The target is a bacterial Fe/B12 periplasmic-binding domain-containing protein, and the sequence used here may be just one domain of it. The site is built mostly from loops, with a few helical residues, and mixes aromatic, aliphatic and charged side chains.

Target sequence: MVGEITGKKPQAENLLQEIKAGFSNIKKAKKPFRTLYLIWKDPYMSIGKNTFIHHMLTDICGLQNICAVELRYPELTEEQIKSLNPELVFLSSEPYPFKETHIADLQKMLPHAKILLVDGEMFSWYGSRLKLSAEYLKDFVKRF

Starting design, an 86-residue minibinder: NLTKKEAFDTADELLDAIAFLRASGDEDDEELAEEYEELLEKFLSIALNAKGKQGKQFKRIVKWFVKRLPDAASPEAQAAFQALLQ

The predicted pose of the binder on its target:
């Protein structure tokens, strides 16, 4: 599960159970769509398998992180993005301020991808944000 | 000069190390976690001293990490990180 946030103590196991319960009602994607989650532009940057967002995409939403072979925050060129050929592209609202114009730019590169702006805060939760993230993600998969 | 990738990866590695060390409850690990917090503060301060557009971009990166991993940092360090973002 999400090991880095839970620690190794009995108190961490209580938090893990709260997390599982809070996300128990989230609908998963109908298949593990090949997903590129972008957090930065100039250069384009994504998220690797040892990040919190990776587990939210895979374990919670049922998606495939196309950058899961990488660690932390890989840089991607436009040619690498085209070669990866993702089915879904999520443009996070933070830390880079992705906007509608960025959808247009990526759609030119990836004519067949579904490209969405997503609320990056909802993929990054601790404590009181858990309820907000769970509500945001409850029917999130309906958007693709 | 500091790249965006170095900023993302270094901040993330330091926060991961701090959280891991503090989860153990060991006194030596707590001392090391405090040393990593000081290093993280210095790193973030250097990133925020970059000029112009780079400084704004690094501020977004720093804010992103500070916002996401509050359990990793002590209350004192968290207050210091927030002060850096003012």
């Amino acid at each position: 599960m999400v090991g880095e946030i839970t620690g190794k103590k009995p108190q961490a196991e209580n938090l893990l159970q709260e997390i599982k319960a809070g996300f128990s009602n989230i609908k998963k994607a109908k298949k593990p769509f090949r997903t590129l989650y972008l957090i930065w532009k100039d250069p384009y940057m994504s998220i690797g398998k040892n990040t919190f967002i990776h587990h939210m995409l895979t374990d919670i939403c049922g998606l495939q992180n196309i950058c899961a072979v990488e660690l932390r925050y890989p840089e991607l060129t436009e040619e690498q993005i085209k070669s990866l050929n993702p089915e879904l592209v999520f443009l996070s609202s933070e830390p880079y301020p992705f906007k509608e114009t960025h959808i247009a730019d990526l759609q030119k590169m990836l004519p067949h991808a579904k490209i969405l702006l997503v609320d990056g805060e909802m993929f990054s939760w601790y404590g009181s944000r858990l309820k907000l993230s769970a509500e945001y993600l409850k029917d999130f998969v309906k958007r693709f | 000069n500091l790249t965006k990738k170095e900023a993302f990866d270094t901040a993330d590695e330091l926060l991961d190390a701090i959280a891991f060390l503090r989860a153990s409850g060991d006194e030596d690990d707590e001392e090391l976690a405090e040393e990593y917090e000081e290093l993280l503060e210095k790193f973030l301060s250097i990133a925020l001293n970059a000029k112009g557009k780079q400084g704004k971009q690094f501020k977004r990166i720093v804010k992103w990490f500070v916002k996401r991993l509050p359990d990793a940092a002590s209350p004192e360090a968290q207050a210091a990180f927030q002060a850096l973002l003012q």

At the start, the binder's first and third helices face a patch that includes target W40, M45, R72, Y73, E94, P95 and E121. The structures are predicted, and every verdict on binding is computed from them, with nothing measured. Each trial makes two substitutions in the best design so far and is compared with it.

## Trial 1

After K5E and A23W, predicted binding deteriorates sharply. Binder K5, in the first helix, lies against target M45 and E75 and hydrogen bonds to the Y73 backbone. Glutamate gives up those contacts and puts a negative charge near E75, which probably repels it. Binder D9 also loses its bond to the Y73 backbone. The new tryptophan reaches target Q11, but the pair is discarded.

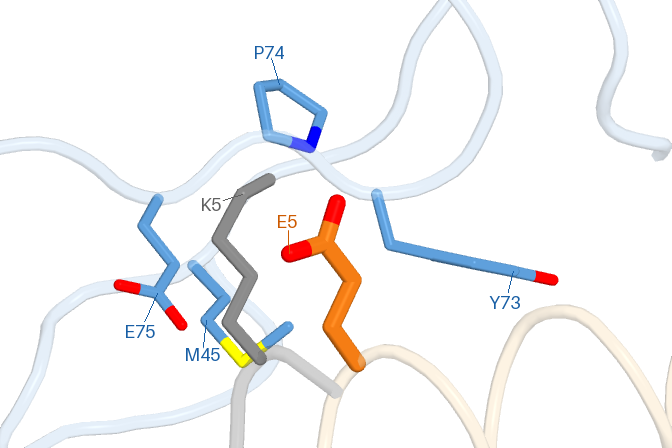
K5E beside target M45, Y73, P74 and E75, with the old side chain gray, the new one orange and target residues blue. In every panel, a dashed line is a polar contact in that particular model; the description keeps to bonds found in a majority of the models.

## Trial 2

If K67R and P70G are introduced, binding is predicted to improve. Binder K67, in the third helix, forms salt bridges with target E94 and E121. Arginine keeps the E121 bridge and adds a backbone hydrogen bond to target R129, despite their like charges. Meanwhile binder L15, D16 and A19 engage target Y126. Glycine may free the loop at position 70 enough to allow this, though neither substitution is tested alone. Both are carried forward.

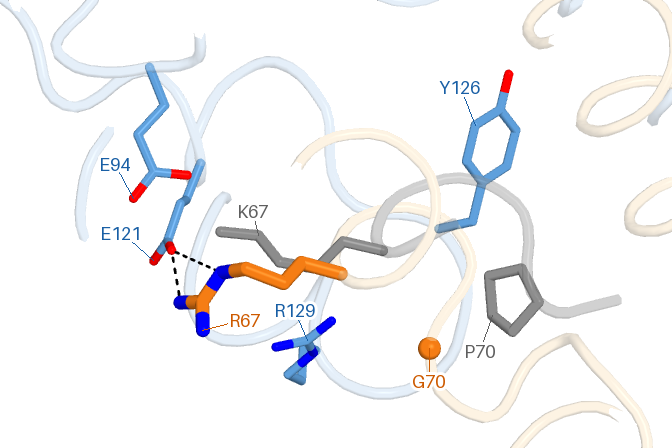
K67R and P70G with target E94, E121, Y126 and R129.

## Trial 3

Carrying K5Y and R67Y, the binder is predicted to bind far less well, and it cannot be placed reliably on the target. Both original residues are positive and sit near target glutamates, K5 by E75 and R67 by E121. Rigid, neutral tyrosines plausibly fit these spots poorly, but either could be responsible.

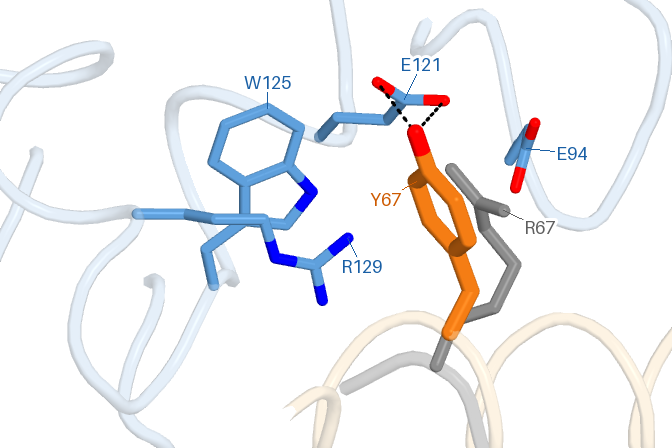
R67Y with target E94, E121, W125 and R129.

## Trial 4

A23S with Q57L is expected to leave the binder holding the target less tightly. In the first helix, alanine only grazes target L15, while serine meets target E4. In the third, leucine rests against target W40 just as glutamine does. These contacts do not explain the decline.

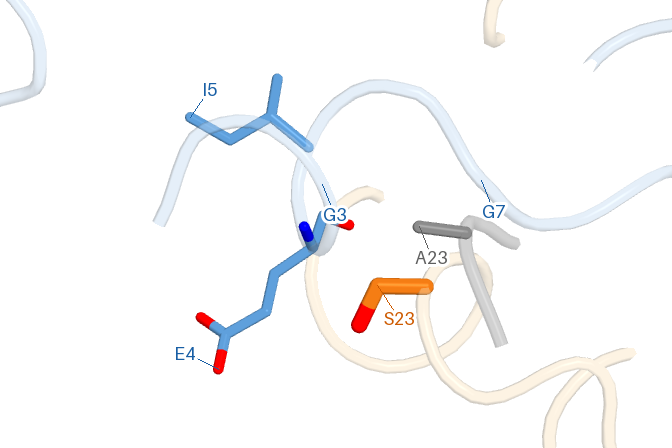
A23S with target G3, E4, I5 and G7.

## Trial 5

When you put W64V and G70E into the binder, predicted affinity falls steeply. Binder W64 spreads its large ring system across target I39, I53, Y73, E94 and P95, whereas valine reaches only the last two. Glutamate at 70 merely brushes target S128. The binder shifts, and its first helix lets go of target Y126. Lost hydrophobic burial is the likeliest cause, although the loop change may contribute.

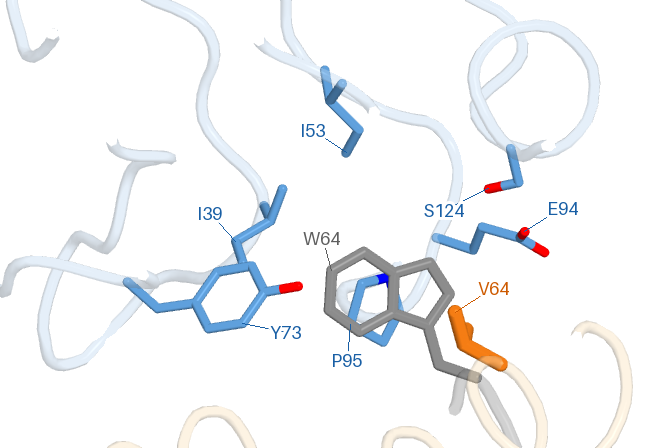
W64V with target I39, I53, Y73, E94 and P95.

## Trial 6

Predicted binding after D12E and R60Q remains comparable. The longer acid at binder position 12 gives up the salt bridge with target R72, but keeps the hydrogen bond to Y73 and reaches T51 and the F52 backbone. Glutamine at 60 retains target W40 and loses P97. The binder shifts, and gains seem to offset losses, so the best design so far stays.

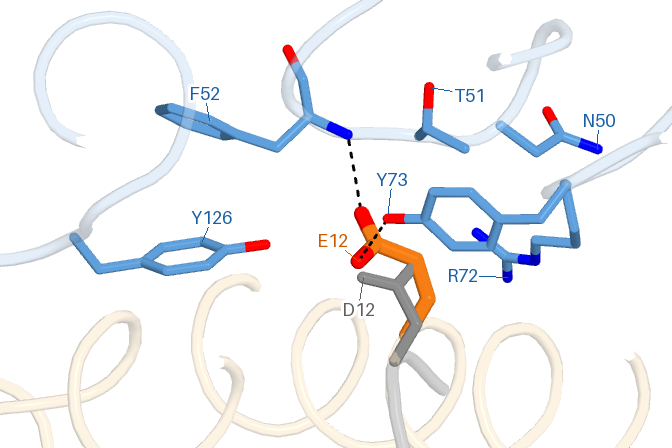
D12E with target T51, F52, R72 and Y73.

## Trial 7

With F8W and L69I introduced, binding is predicted to weaken greatly. Binder F8 nestles among target I39, W40, M45, Y73 and P95, and tryptophan touches the same residues. However, binder K5 and D9 lose their hydrogen bonds to the Y73 backbone, and binder I61 leaves target W40. The larger ring may wedge the surfaces apart. Position 69 only skims target Y126 with either side chain.

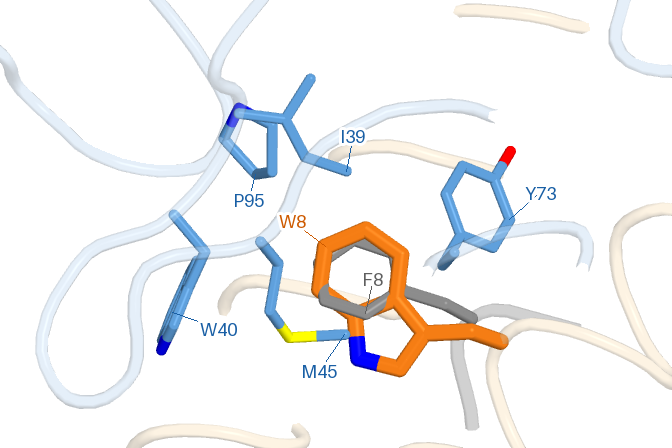
F8W with target I39, W40, M45, Y73 and P95.

## Trial 8

Carrying D9Y and L15A, the binder is strongly impaired in predicted binding, with no dependable placement. Binder D9 lies against target R72 and hydrogen bonds to the Y73 backbone, a polar role that a bulky tyrosine may be unable to fill. Binder L15 contacts target Y126, and alanine offers less surface. This trial alone cannot separate the two.

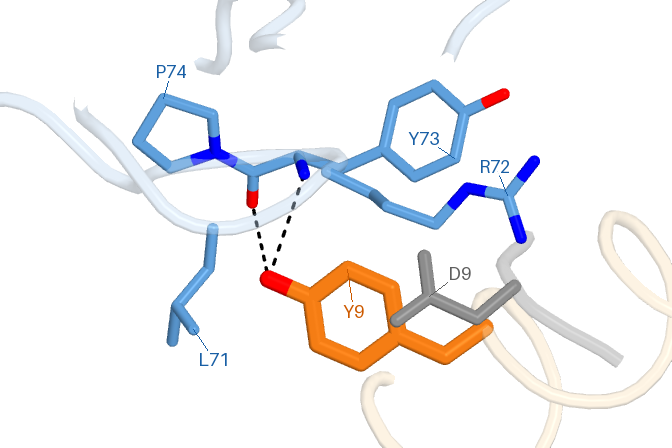
D9Y with target L71, R72, Y73 and P74.

## Trial 9

G25A with R68T is expected to leave the binder gripping far less tightly, and no trustworthy complex emerges. Binder G25 is a loop residue without a stable target contact. Binder R68, in the third helix, hydrogen bonds to target Y73 and to the backbones of S124 and Y126. Threonine is probably too short to maintain this network, though replacing a loop glycine could also strain the binder.

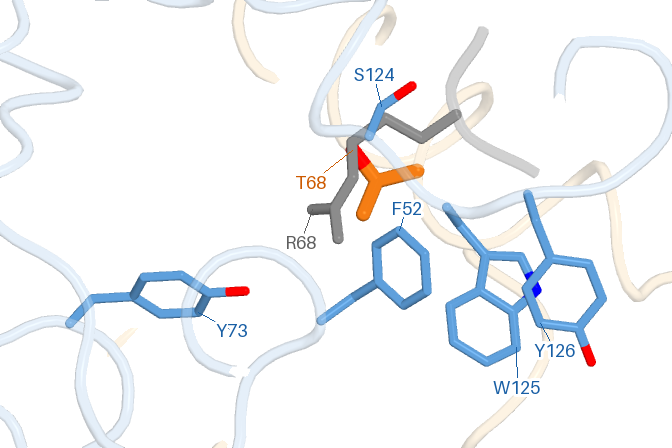
R68T with target Y73, S124, W125 and Y126.

## Trial 10

When you put L15A and F20S into the binder, predicted affinity holds. Alanine at 15 still touches target Y126, and position 20 makes no lasting contact as either residue. Neither large side chain seems essential here, which points to D9Y as the main problem in trial 8. The pair is not adopted.

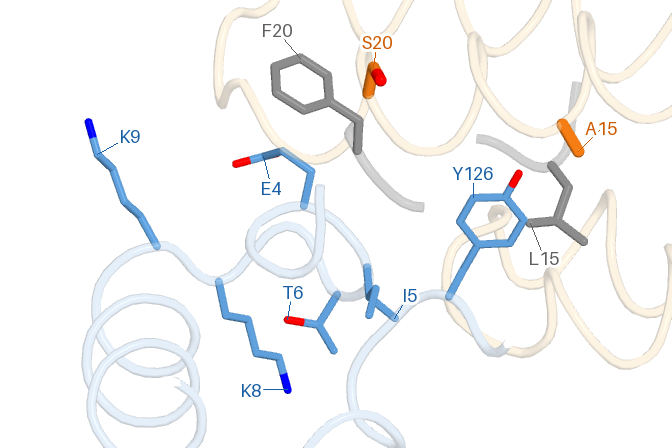
L15A and F20S with target E4, I5, K8, K9 and Y126.

## Trial 11

After S24T and R67H, modelled binding remains comparable. Binder position 24 stays at the fringe, near target Q11. Histidine at 67 exchanges the salt bridge for hydrogen bonds to target E121 and R129, and leans on W125. A full positive charge therefore seems optional if a suitable polar group replaces it. The best design so far keeps S24 and R67.

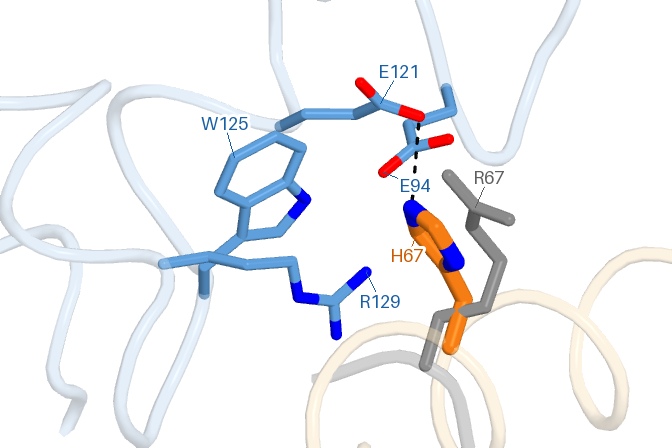
R67H with target E94, E121, W125 and R129.

## Trial 12

If D9W and D12M are introduced, binding is predicted to weaken severely. Tryptophan still lies against target R72 and methionine against Y73, but the aspartates' hydrogen bonds to Y73 and the D12 salt bridge with R72 disappear. The binder shifts, pulling its K4 off target W40 and its F8 off I39. Hydrophobic contact appears a poor replacement for this polar pairing.

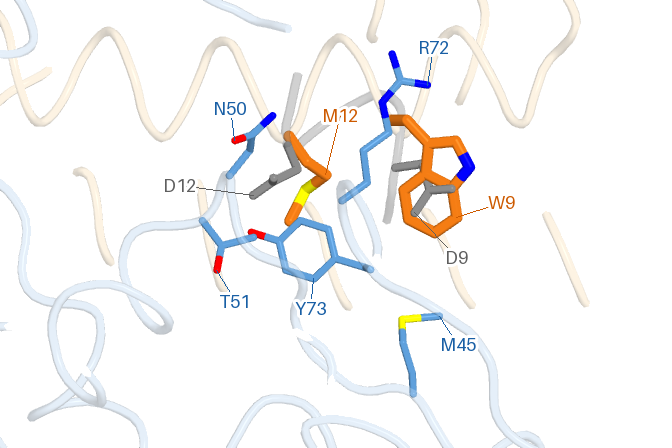
D9W and D12M with target M45, T51, R72 and Y73.

## Trial 13

Carrying D9Y and W64Q, the binder is predicted to be much impaired, and its position on the target is uncertain. Glutamine is smaller and more polar than tryptophan, so it is unlikely to cover target I39, I53 and P95 as well. Because D9Y is already suspect, this says little about position 64 alone.

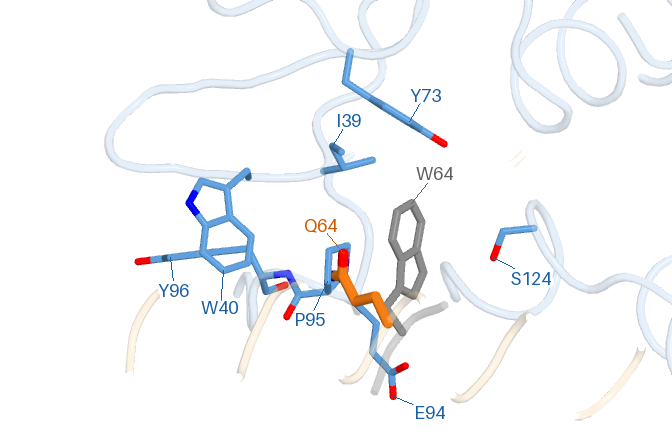
W64Q with target I39, W40, Y73, E94 and P95.

## Trial 14

Q57K with R68Q is expected to leave binding far weaker, again without a reliable complex. Lysine adds positive charge to the binder beside target W40. Glutamine at 68 can hydrogen bond, but lacks arginine's reach and broad guanidinium group. Together with trial 9, this suggests that R68's links to target Y73 and S124 are hard to replace, although both trials include another substitution.

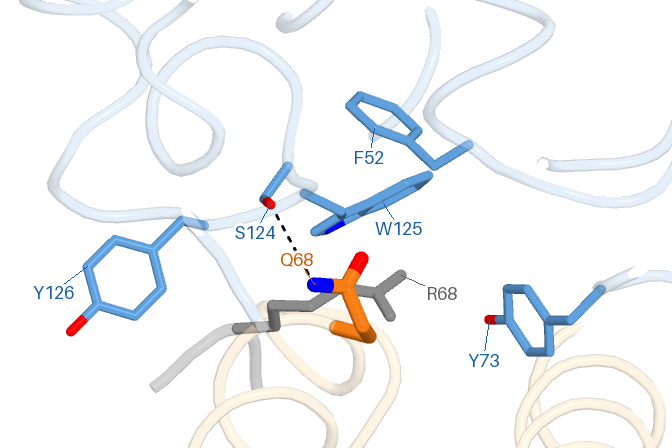
R68Q with target Y73, S124, W125 and Y126.

## Trial 15

When you put F8A and A23L into the binder, predicted affinity drops heavily and no convincing placement is found. Binder A23 is peripheral, whereas removing the F8 ring would leave a cavity among target I39, W40, M45, Y73 and P95. Read alongside trial 7, this suggests a pocket sized for phenylalanine.

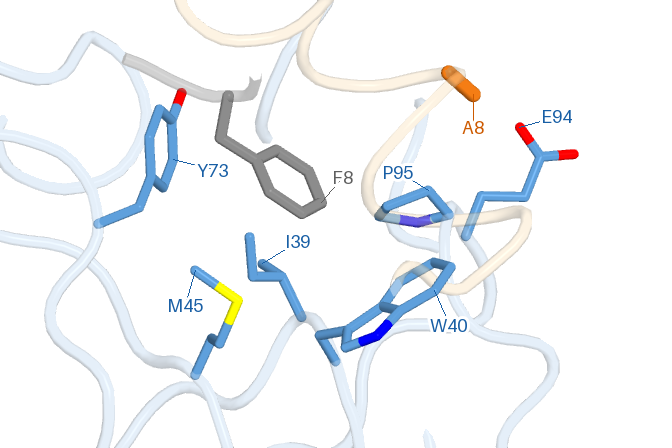
F8A with target I39, W40, M45, Y73 and P95.

## Trial 16

Predicted binding after R60F and I61L deteriorates greatly. Phenylalanine keeps target W40 but loses P97, while leucine at 61 no longer holds any contact. Since R60Q also loses P97 with little net effect in trial 6, that loss is an unlikely explanation. Isoleucine's shape may matter against W40, or the new ring may fit badly.

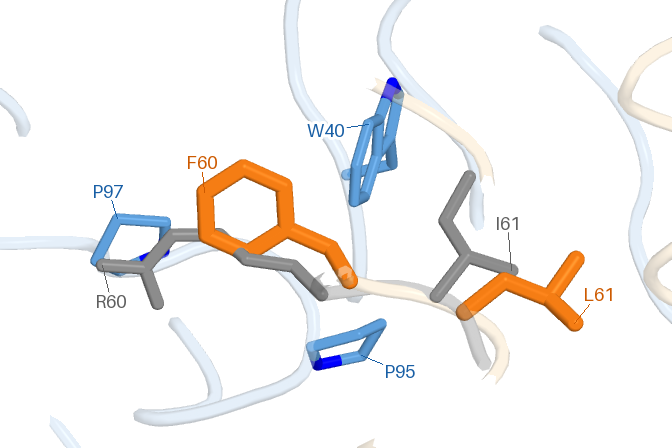
R60F and I61L with target W40, P95 and P97.

## Trial 17

If Q54L and Q57E are introduced, binding is predicted to improve. Binder position 54 stays clear of the target, and glutamate at 57 rests on target W40 as glutamine does. The new contact is elsewhere, a hydrogen bond from binder K4 to the target D42 backbone. The substitutions may steady the third helix or adjust its neighbors, but their own contacts do not explain the gain. Both are carried forward.

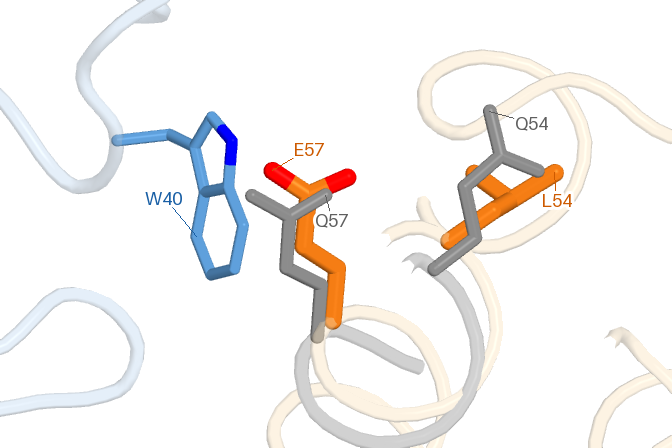
Q54L and Q57E with target W40.

## Trial 18

Carrying R22Y and F65L, the binder is predicted to bind far worse. Position 22 has no lasting target contact before or after, and leucine at 65 loses only a glancing touch on target Y73. Yet neighboring binder W64 comes away from target I39 and I53. F65 may help hold that tryptophan in place, though R22Y could also disturb the binder.

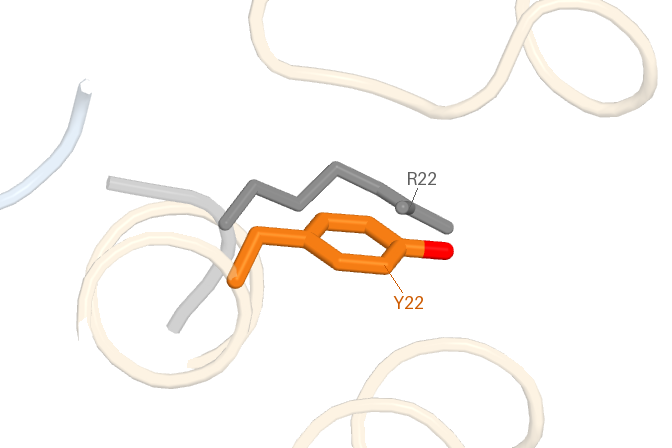
R22Y, with no target residue close enough to be drawn.

## Trial 19

L15R with E30N is expected to leave the binder attached far less tightly, and it docks in a different way. Arginine loses leucine's contact with target Y126, while position 30, in the second helix, stays off the interface. Since alanine is tolerated at 15, a long charged side chain there may be the difficulty, though E30N cannot be excluded.

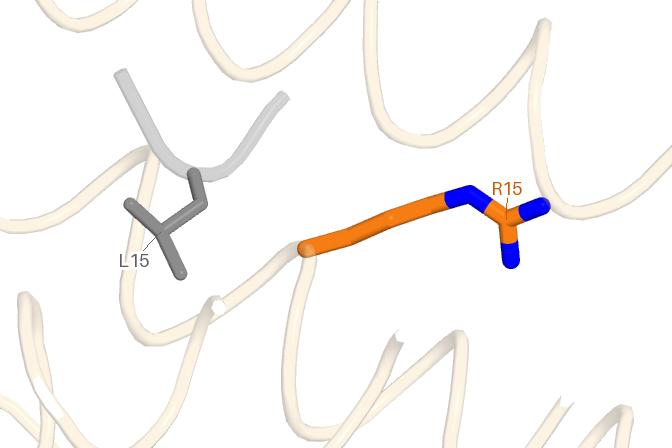
L15R, with no target residue close enough to be drawn.

## The final design

The best design overall comes from trial 17 and carries Q54L, Q57E, K67R and P70G. It is predicted to bind far better than the start, and its interface is modelled with confidence.

Final sequence: NLTKKEAFDTADELLDAIAFLRASGDEDDEELAEEYEELLEKFLSIALNAKGKLGKEFKRIVKWFVRRLGDAASPEAQAAFQALLQ

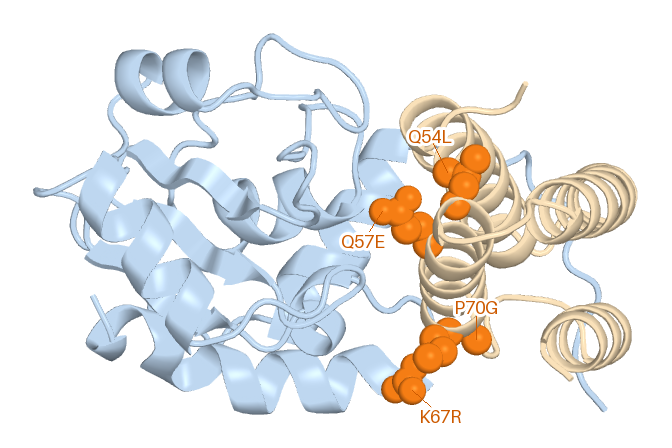
The final complex, with the target pale blue, the binder pale orange and the side chains that differ from the start as orange spheres.

## What this target wants

The predictions favor an aromatic center, with binder F8 and W64 covering target I39, Y73 and P95. Binder I61 adjoins target W40, and F65 may support W64. Variants that resize these residues or alter their shape all fare much worse, although each also carries a second substitution.

Around that center, they favor lysine at binder position 5 near target E75, aspartate at 9, and acids at 12 and 16 facing the region of target R72. Arginine is preferred at 68, linking target Y73 to S124. At 67, arginine or histidine serves against target E121, and at 15, leucine or alanine suits target Y126. The retained L54, E57 and G70 accompany predicted gains, though their individual roles are unresolved.

The models argue against a negative charge facing target E75, bulky hydrophobic replacements for binder D9 and D12, a shorter residue at 68, and arginine at 15.